The target was the molybdopterin synthase sulfur carrier subunit from an Acidobacteriota bacterium.

Target sequence: MKINVLFFGACREAISTHEYALALESPAKVVQAFDALCQTFPPLKNFGNSLLFAVNEEHSRQDDPIQDGDTLAIFPPVSGG

Starting minibinder sequence: SDFLSPEEAELVNFALTGVDDSDARTLVRTFVRFALKAKRMKDAGYSKADVRRMRSKADQLFGLAQEHYAEWKAAQ

Predicted starting complex, target first:
Amino acid sequence: MKINVLFFGACREAISTHEYALALESPAKVVQAFDALCQTFPPLKNFGNSLLFAVNEEHSRQDDPIQDGDTLAIFPPVSGG
Amino acid sequence: SDFLSPEEAELVNFALTGVDDSDARTLVRTFVRFALKAKRMKDAGYSKADVRRMRSKADQLFGLAQEHYAEWKAAQ
């Protein structure tokens, strides 16, 4: 499958990339997509479990499925207060 | 919309109709969907803490949208 990946805010800055085309084997979940992205962009690991995910603009968790042609958006964590 | 403040609704409308920028559109649409999810969770009887956590994620996206809009406006 092919996934369109969008990076925003601090995670975009950390890897100097705003859009990326990711190839994955079917079937997949967000976690498999994120693991593959961390291999390509090692600085993403520095955010730990704090990143937010959306699949086709809907809130998603790492255990949620992802399909061919989906857009995966990745957002940085909220600064702690 | 009942679940958005007047300020939030104004930025969403502007980003969708007045700005030709795909990142701005993605940010505001995703913000709205997260905020709607928090409202649906509240209506479905989720704990106040869970609803606040989901709404806080929406507010984070709104902040990114505000930053993006400020950068766009400065570049005009």

All structures and binding effects described here were predicted by computation, and none was measured.

The first variant, R29E in binder helix 2, ranked far lower than the starting sequence, which remained the working design. R29 had rested against target E57 and formed a salt bridge with it. A glutamate there would probably repel E57, although the variant could not be placed reliably on the target, so its contacts were unknown.

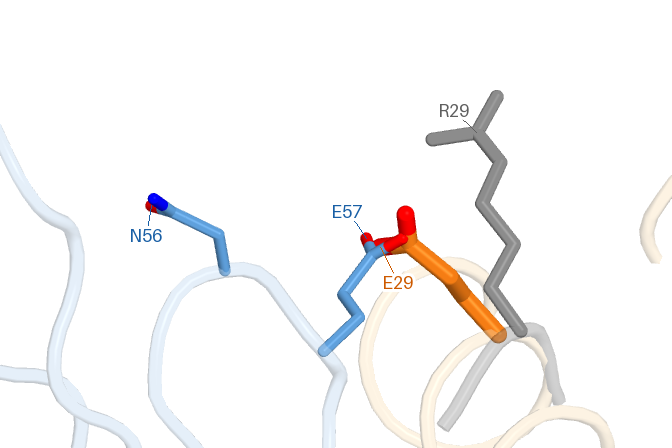
R29E laid onto the earlier design's pose, with the old side chain in gray, the new one in orange, and target N56 and E57 in blue. Throughout, dashed lines are the polar contacts of just the one model drawn; a bond that most other predictions lack is treated as absent in the text.

F34Y, also in helix 2, had a large negative predicted effect. The phenylalanine had fitted against target A54 and H59, whereas the tyrosine variant yielded no dependable binding geometry. Since the only addition was a hydroxyl, the site may have lacked either room or a hydrogen-bond partner for it.

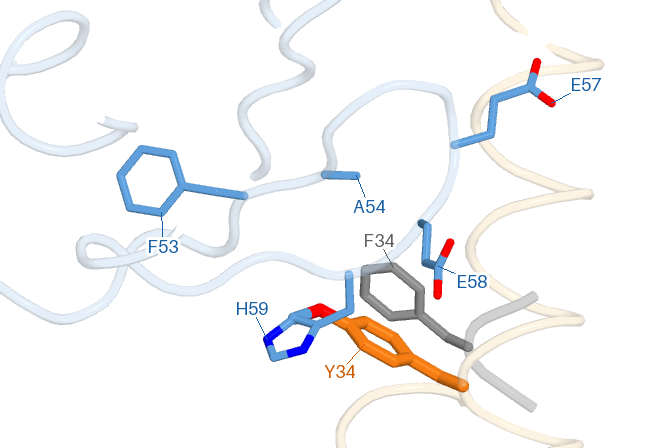
F34Y beside target F53, A54, E57, E58 and H59.

With R29Y, the design ranked lower. Tyrosine still lay against target E57 but could not reproduce the arginine's salt bridge, suggesting that this position needed a positive charge as well as surface contact.

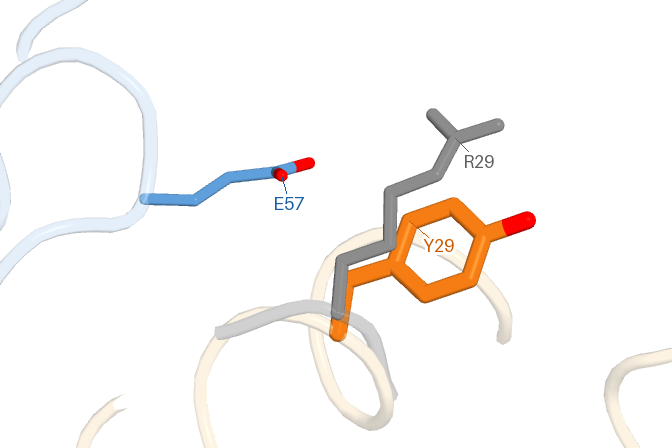
R29Y next to target E57.

Pairing R33H in helix 2 with L64W in helix 3 gave a negative predicted effect. H33 stayed against target E57 and E58, exchanging the salt bridge to E58 for a hydrogen bond to the E57 backbone. W64 met target F75 and P76, as leucine had. Elsewhere, binder K57 gained contact with target V78, and binder Q60 lost contact with target L52. The missing salt bridge or the bulky indole could have been responsible, but neither mutation was tested alone.

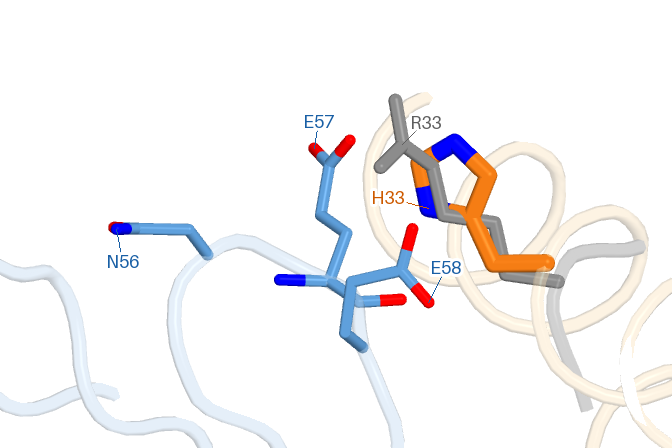
R33H with target N56, E57 and E58.

The helix 2 variant K37L ranked lower than the working design. Lysine had hydrogen-bonded to target H59, which leucine only grazed. A new contact between binder T26 and target L6 apparently did not make up for removing that polar side chain.

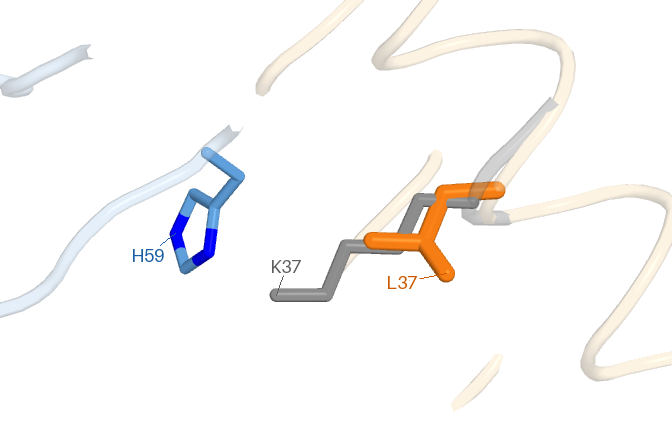
K37L near target H59.

K57H and G63T, made together in helix 3, ranked higher and were carried into the working design. H57 kept the lysine's contact with target L52 but lost its hydrogen bond to target H59. T63 reached target V78, where glycine had made no lasting contact. Threonine offers a methyl group to a nonpolar neighbour and makes the backbone less flexible than glycine does. Either property might have helped, though the gain could be assigned only to the pair.

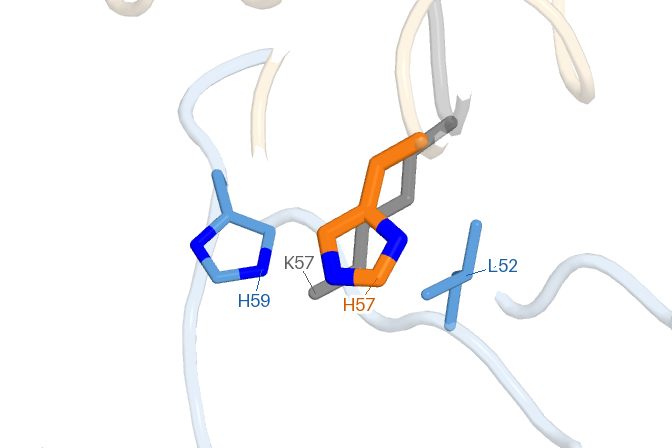
K57H with target L52 and H59.

For L64E in helix 3, the predicted effect was strongly negative. In the working design, L64 lay across target F75, P76 and V78. Glutamate gave up those contacts for a hydrogen bond to the backbone of target G9, and binder Q60 lost touch with target L52. The hydrogen bond was probably poor compensation for bringing a charge to a hydrophobic patch.

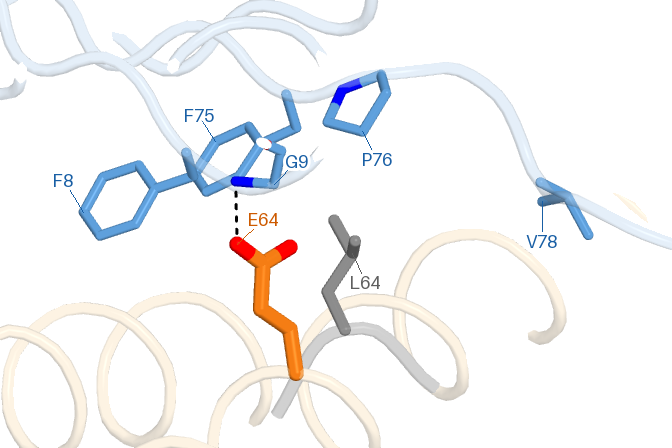
L64E among target F8, G9, F75, P76 and V78.

Combining Q60R and E67Q in helix 3 left the ranking about level, and neither was kept. Q60 had touched target L52 and V78. Arginine retained both, extended to target P76 and P77, and hydrogen-bonded to the backbones of target S50 and P76. Binder position 67 had no persistent target contact before or after. The contacts did not explain why the richer network brought no gain.

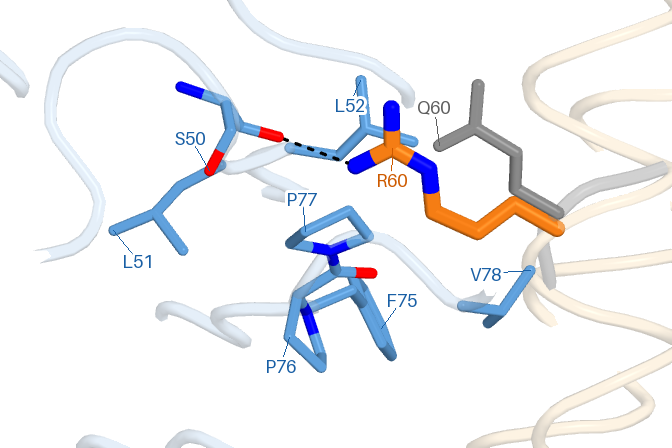
Q60R with nearby target residues including S50, L52, P76, P77 and V78.

A15V in helix 1 had a positive predicted effect and joined the working design. Neither alanine nor valine made steady contact with the target, so the interface offered no explanation. The larger side chain may have improved packing within the binder itself.

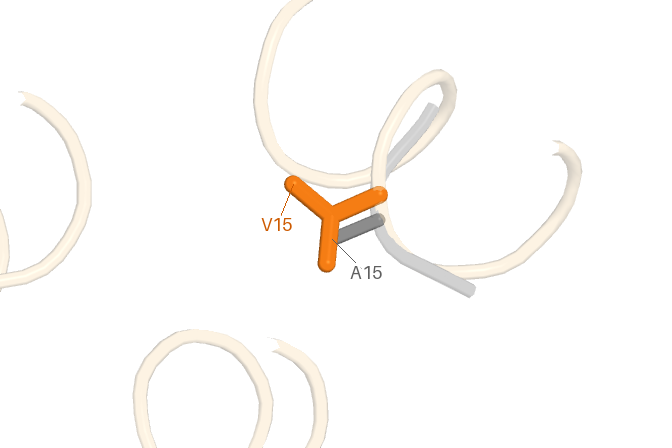
A15V, with no target residue close enough to be drawn.

Another helix 1 mutation, E10A, ranked about the same and was not adopted. This position had no regular target partner with either side chain, consistent with its negative charge mattering little to the interface.

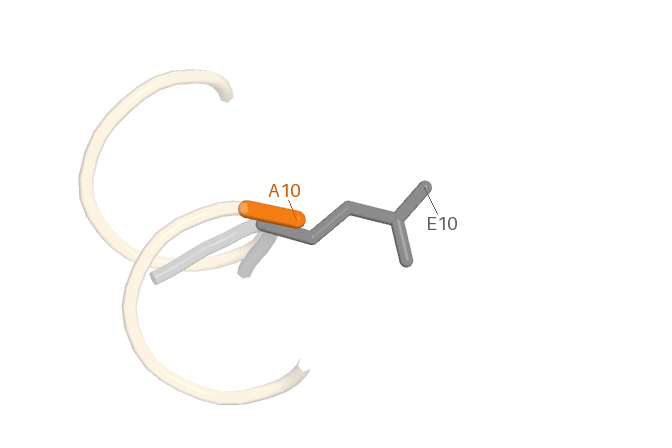
E10A, with no target residue within drawing range.

The variant carrying L27V and R29F in helix 2 ranked far lower. L27 had spanned target F8 and F75, but the shorter valine reached only F8. F29 remained against target E57 without a salt bridge, and binder L64 lost contact with target P76. Reduced coverage of the aromatic surface may have compounded the charge loss seen with R29Y, although the two mutations were not separated.

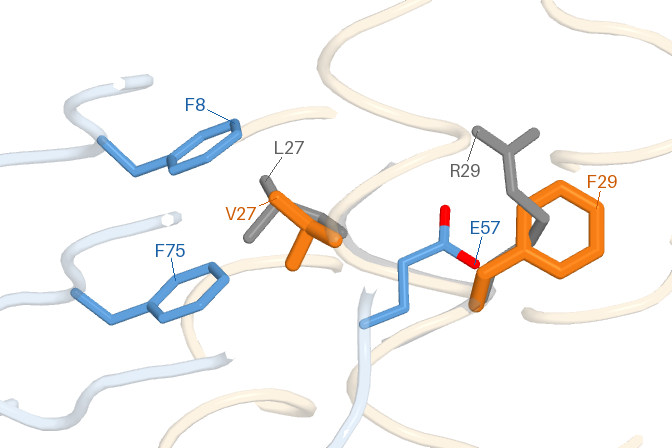
L27V and R29F with target F8, E57 and F75.

M54N with L61Y, both in helix 3, produced a large negative predicted effect. M54 had leaned on target H59 and L61 on target F75, but the variant's position on the target was too uncertain to assign new contacts. The shorter, polar asparagine might have removed useful packing, or the tyrosine might have crowded F75.

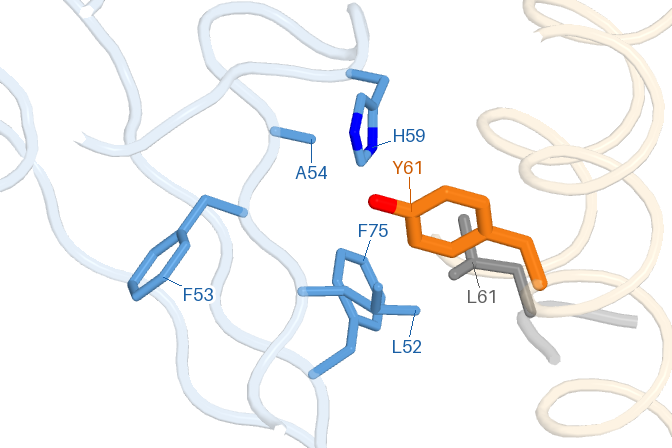
L61Y among target L52, F53, A54, H59 and F75.

L64D ranked much lower than the working design. Where leucine had covered target F75, P76 and V78, aspartate merely brushed P76. Binder Q60 and T63 also lost their respective contacts with target L52 and V78, while binder K37 gained one with target H59. Together with L64E, this suggested that the nonpolar patch tolerated a carboxylate poorly at either side-chain length.

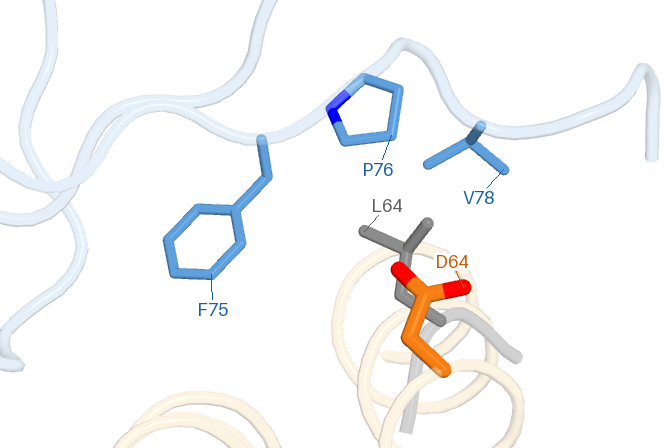
L64D beside target F75, P76 and V78.

The predicted effect of D23W plus R29W in helix 2 was negative. D23 had contacted target F8 and formed a salt bridge with target R12. W23 lost that bridge but spread over target L6, F8, R12 and H18, and hydrogen-bonded to the backbone of target F7. W29 kept contact with target E57 without the charge pairing. Binder T26 shifted from target F8 to L6, and binder Q60 lost target L52. Given the other R29 variants, removing the arginine was a plausible cause, while the effect of W23 itself remained unresolved.

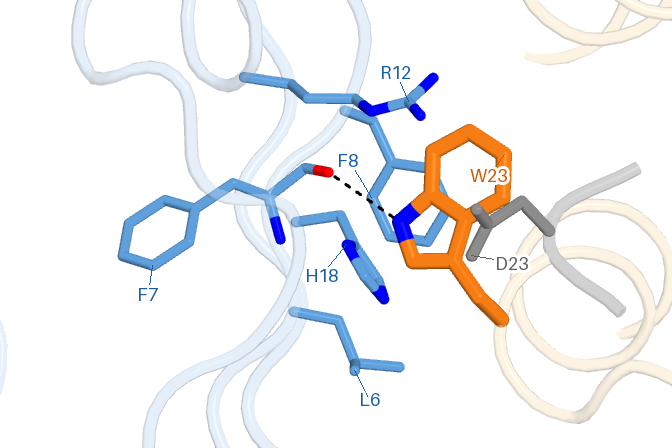
D23W with target L6, F7, F8, R12 and H18.

E10R in helix 1 together with Q60R in helix 3 had a roughly neutral predicted effect, leaving the working design unchanged. Binder position 10 still had no lasting target contact after its charge was reversed. R60 kept the glutamine's contacts with target L52 and V78, added target P77, and again hydrogen-bonded to the backbones of target S50 and P76. In both Q60R variants, the cost of partly burying a charge may have offset the added interactions.

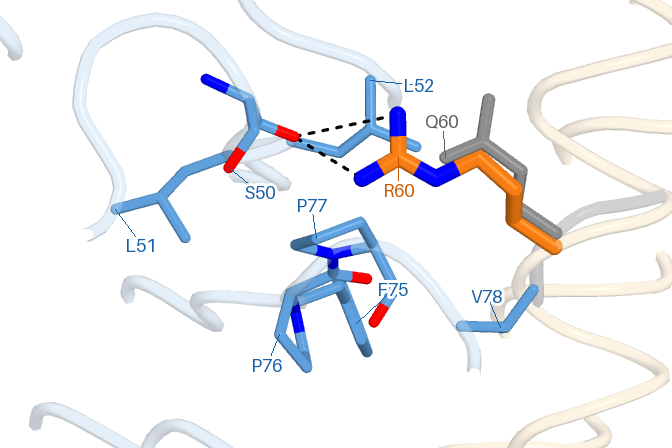
Q60R alongside target S50, L52, P76, P77 and V78.

D23L in helix 2 ranked higher and became part of the working design. Leucine gave up the salt bridge to target R12, kept the contact with target F8, and added target L6 and H18. Meanwhile, binder E71 in helix 3 formed its own salt bridge with R12. A nonpolar side chain probably suited the surface around L6 and F8 better than aspartate, particularly with R12 still paired.

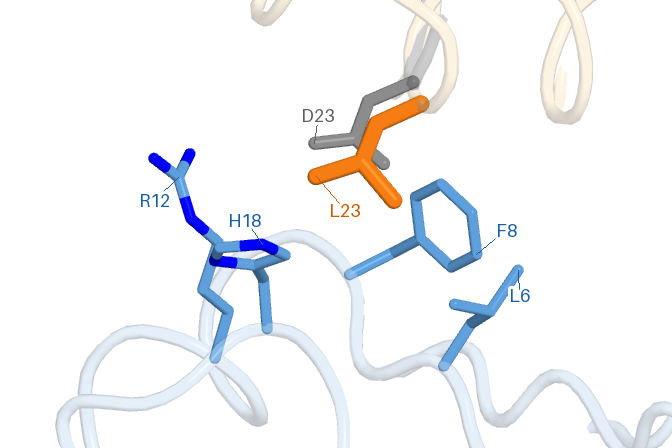
D23L with target L6, F8, R12 and H18.

The best design overall carried A15V, D23L, K57H and G63T. It ranked far higher than the starting sequence, and its interface was predicted with confidence.

Final minibinder sequence: SDFLSPEEAELVNFVLTGVDDSLARTLVRTFVRFALKAKRMKDAGYSKADVRRMRSHADQLFTLAQEHYAEWKAAQ

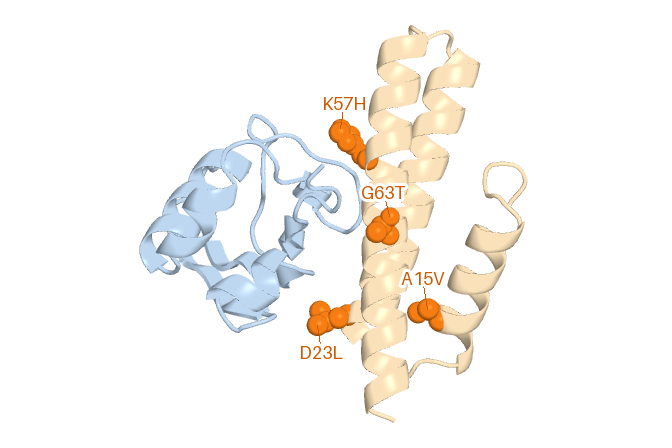
The final complex, with the target in pale blue, the binder in pale orange, and the side chains that differ from the start as orange spheres.

The predictions favored a binder that covered the target's nonpolar surface with helices 2 and 3. Leucines at binder positions 23, 27, 61 and 64 together spanned target L6, F8, F75, P76 and V78, while binder F34 fitted against target A54 and H59, and binder M54 also met H59. The pair H57 and T63 was preferred beside target L52 and V78, as was valine at binder position 15, away from the interface. Among polar residues, the rankings supported binder R29 opposite target E57, lysine at binder position 37 and, less certainly, binder R33 opposite target E58. Binder E71 paired with target R12, though it also sat near the like charge of target E13.

The predictions disfavored acidic or aromatic replacements for binder R29, a carboxylate at position 64, tyrosine at 34 and leucine at 37. L27V, R33H, M54N, L61Y and L64W also appeared in lower-ranking variants, but each only alongside another mutation. Changing the charge at binder position 10 or adding hydrogen bonds through arginine at position 60 brought no predicted gain.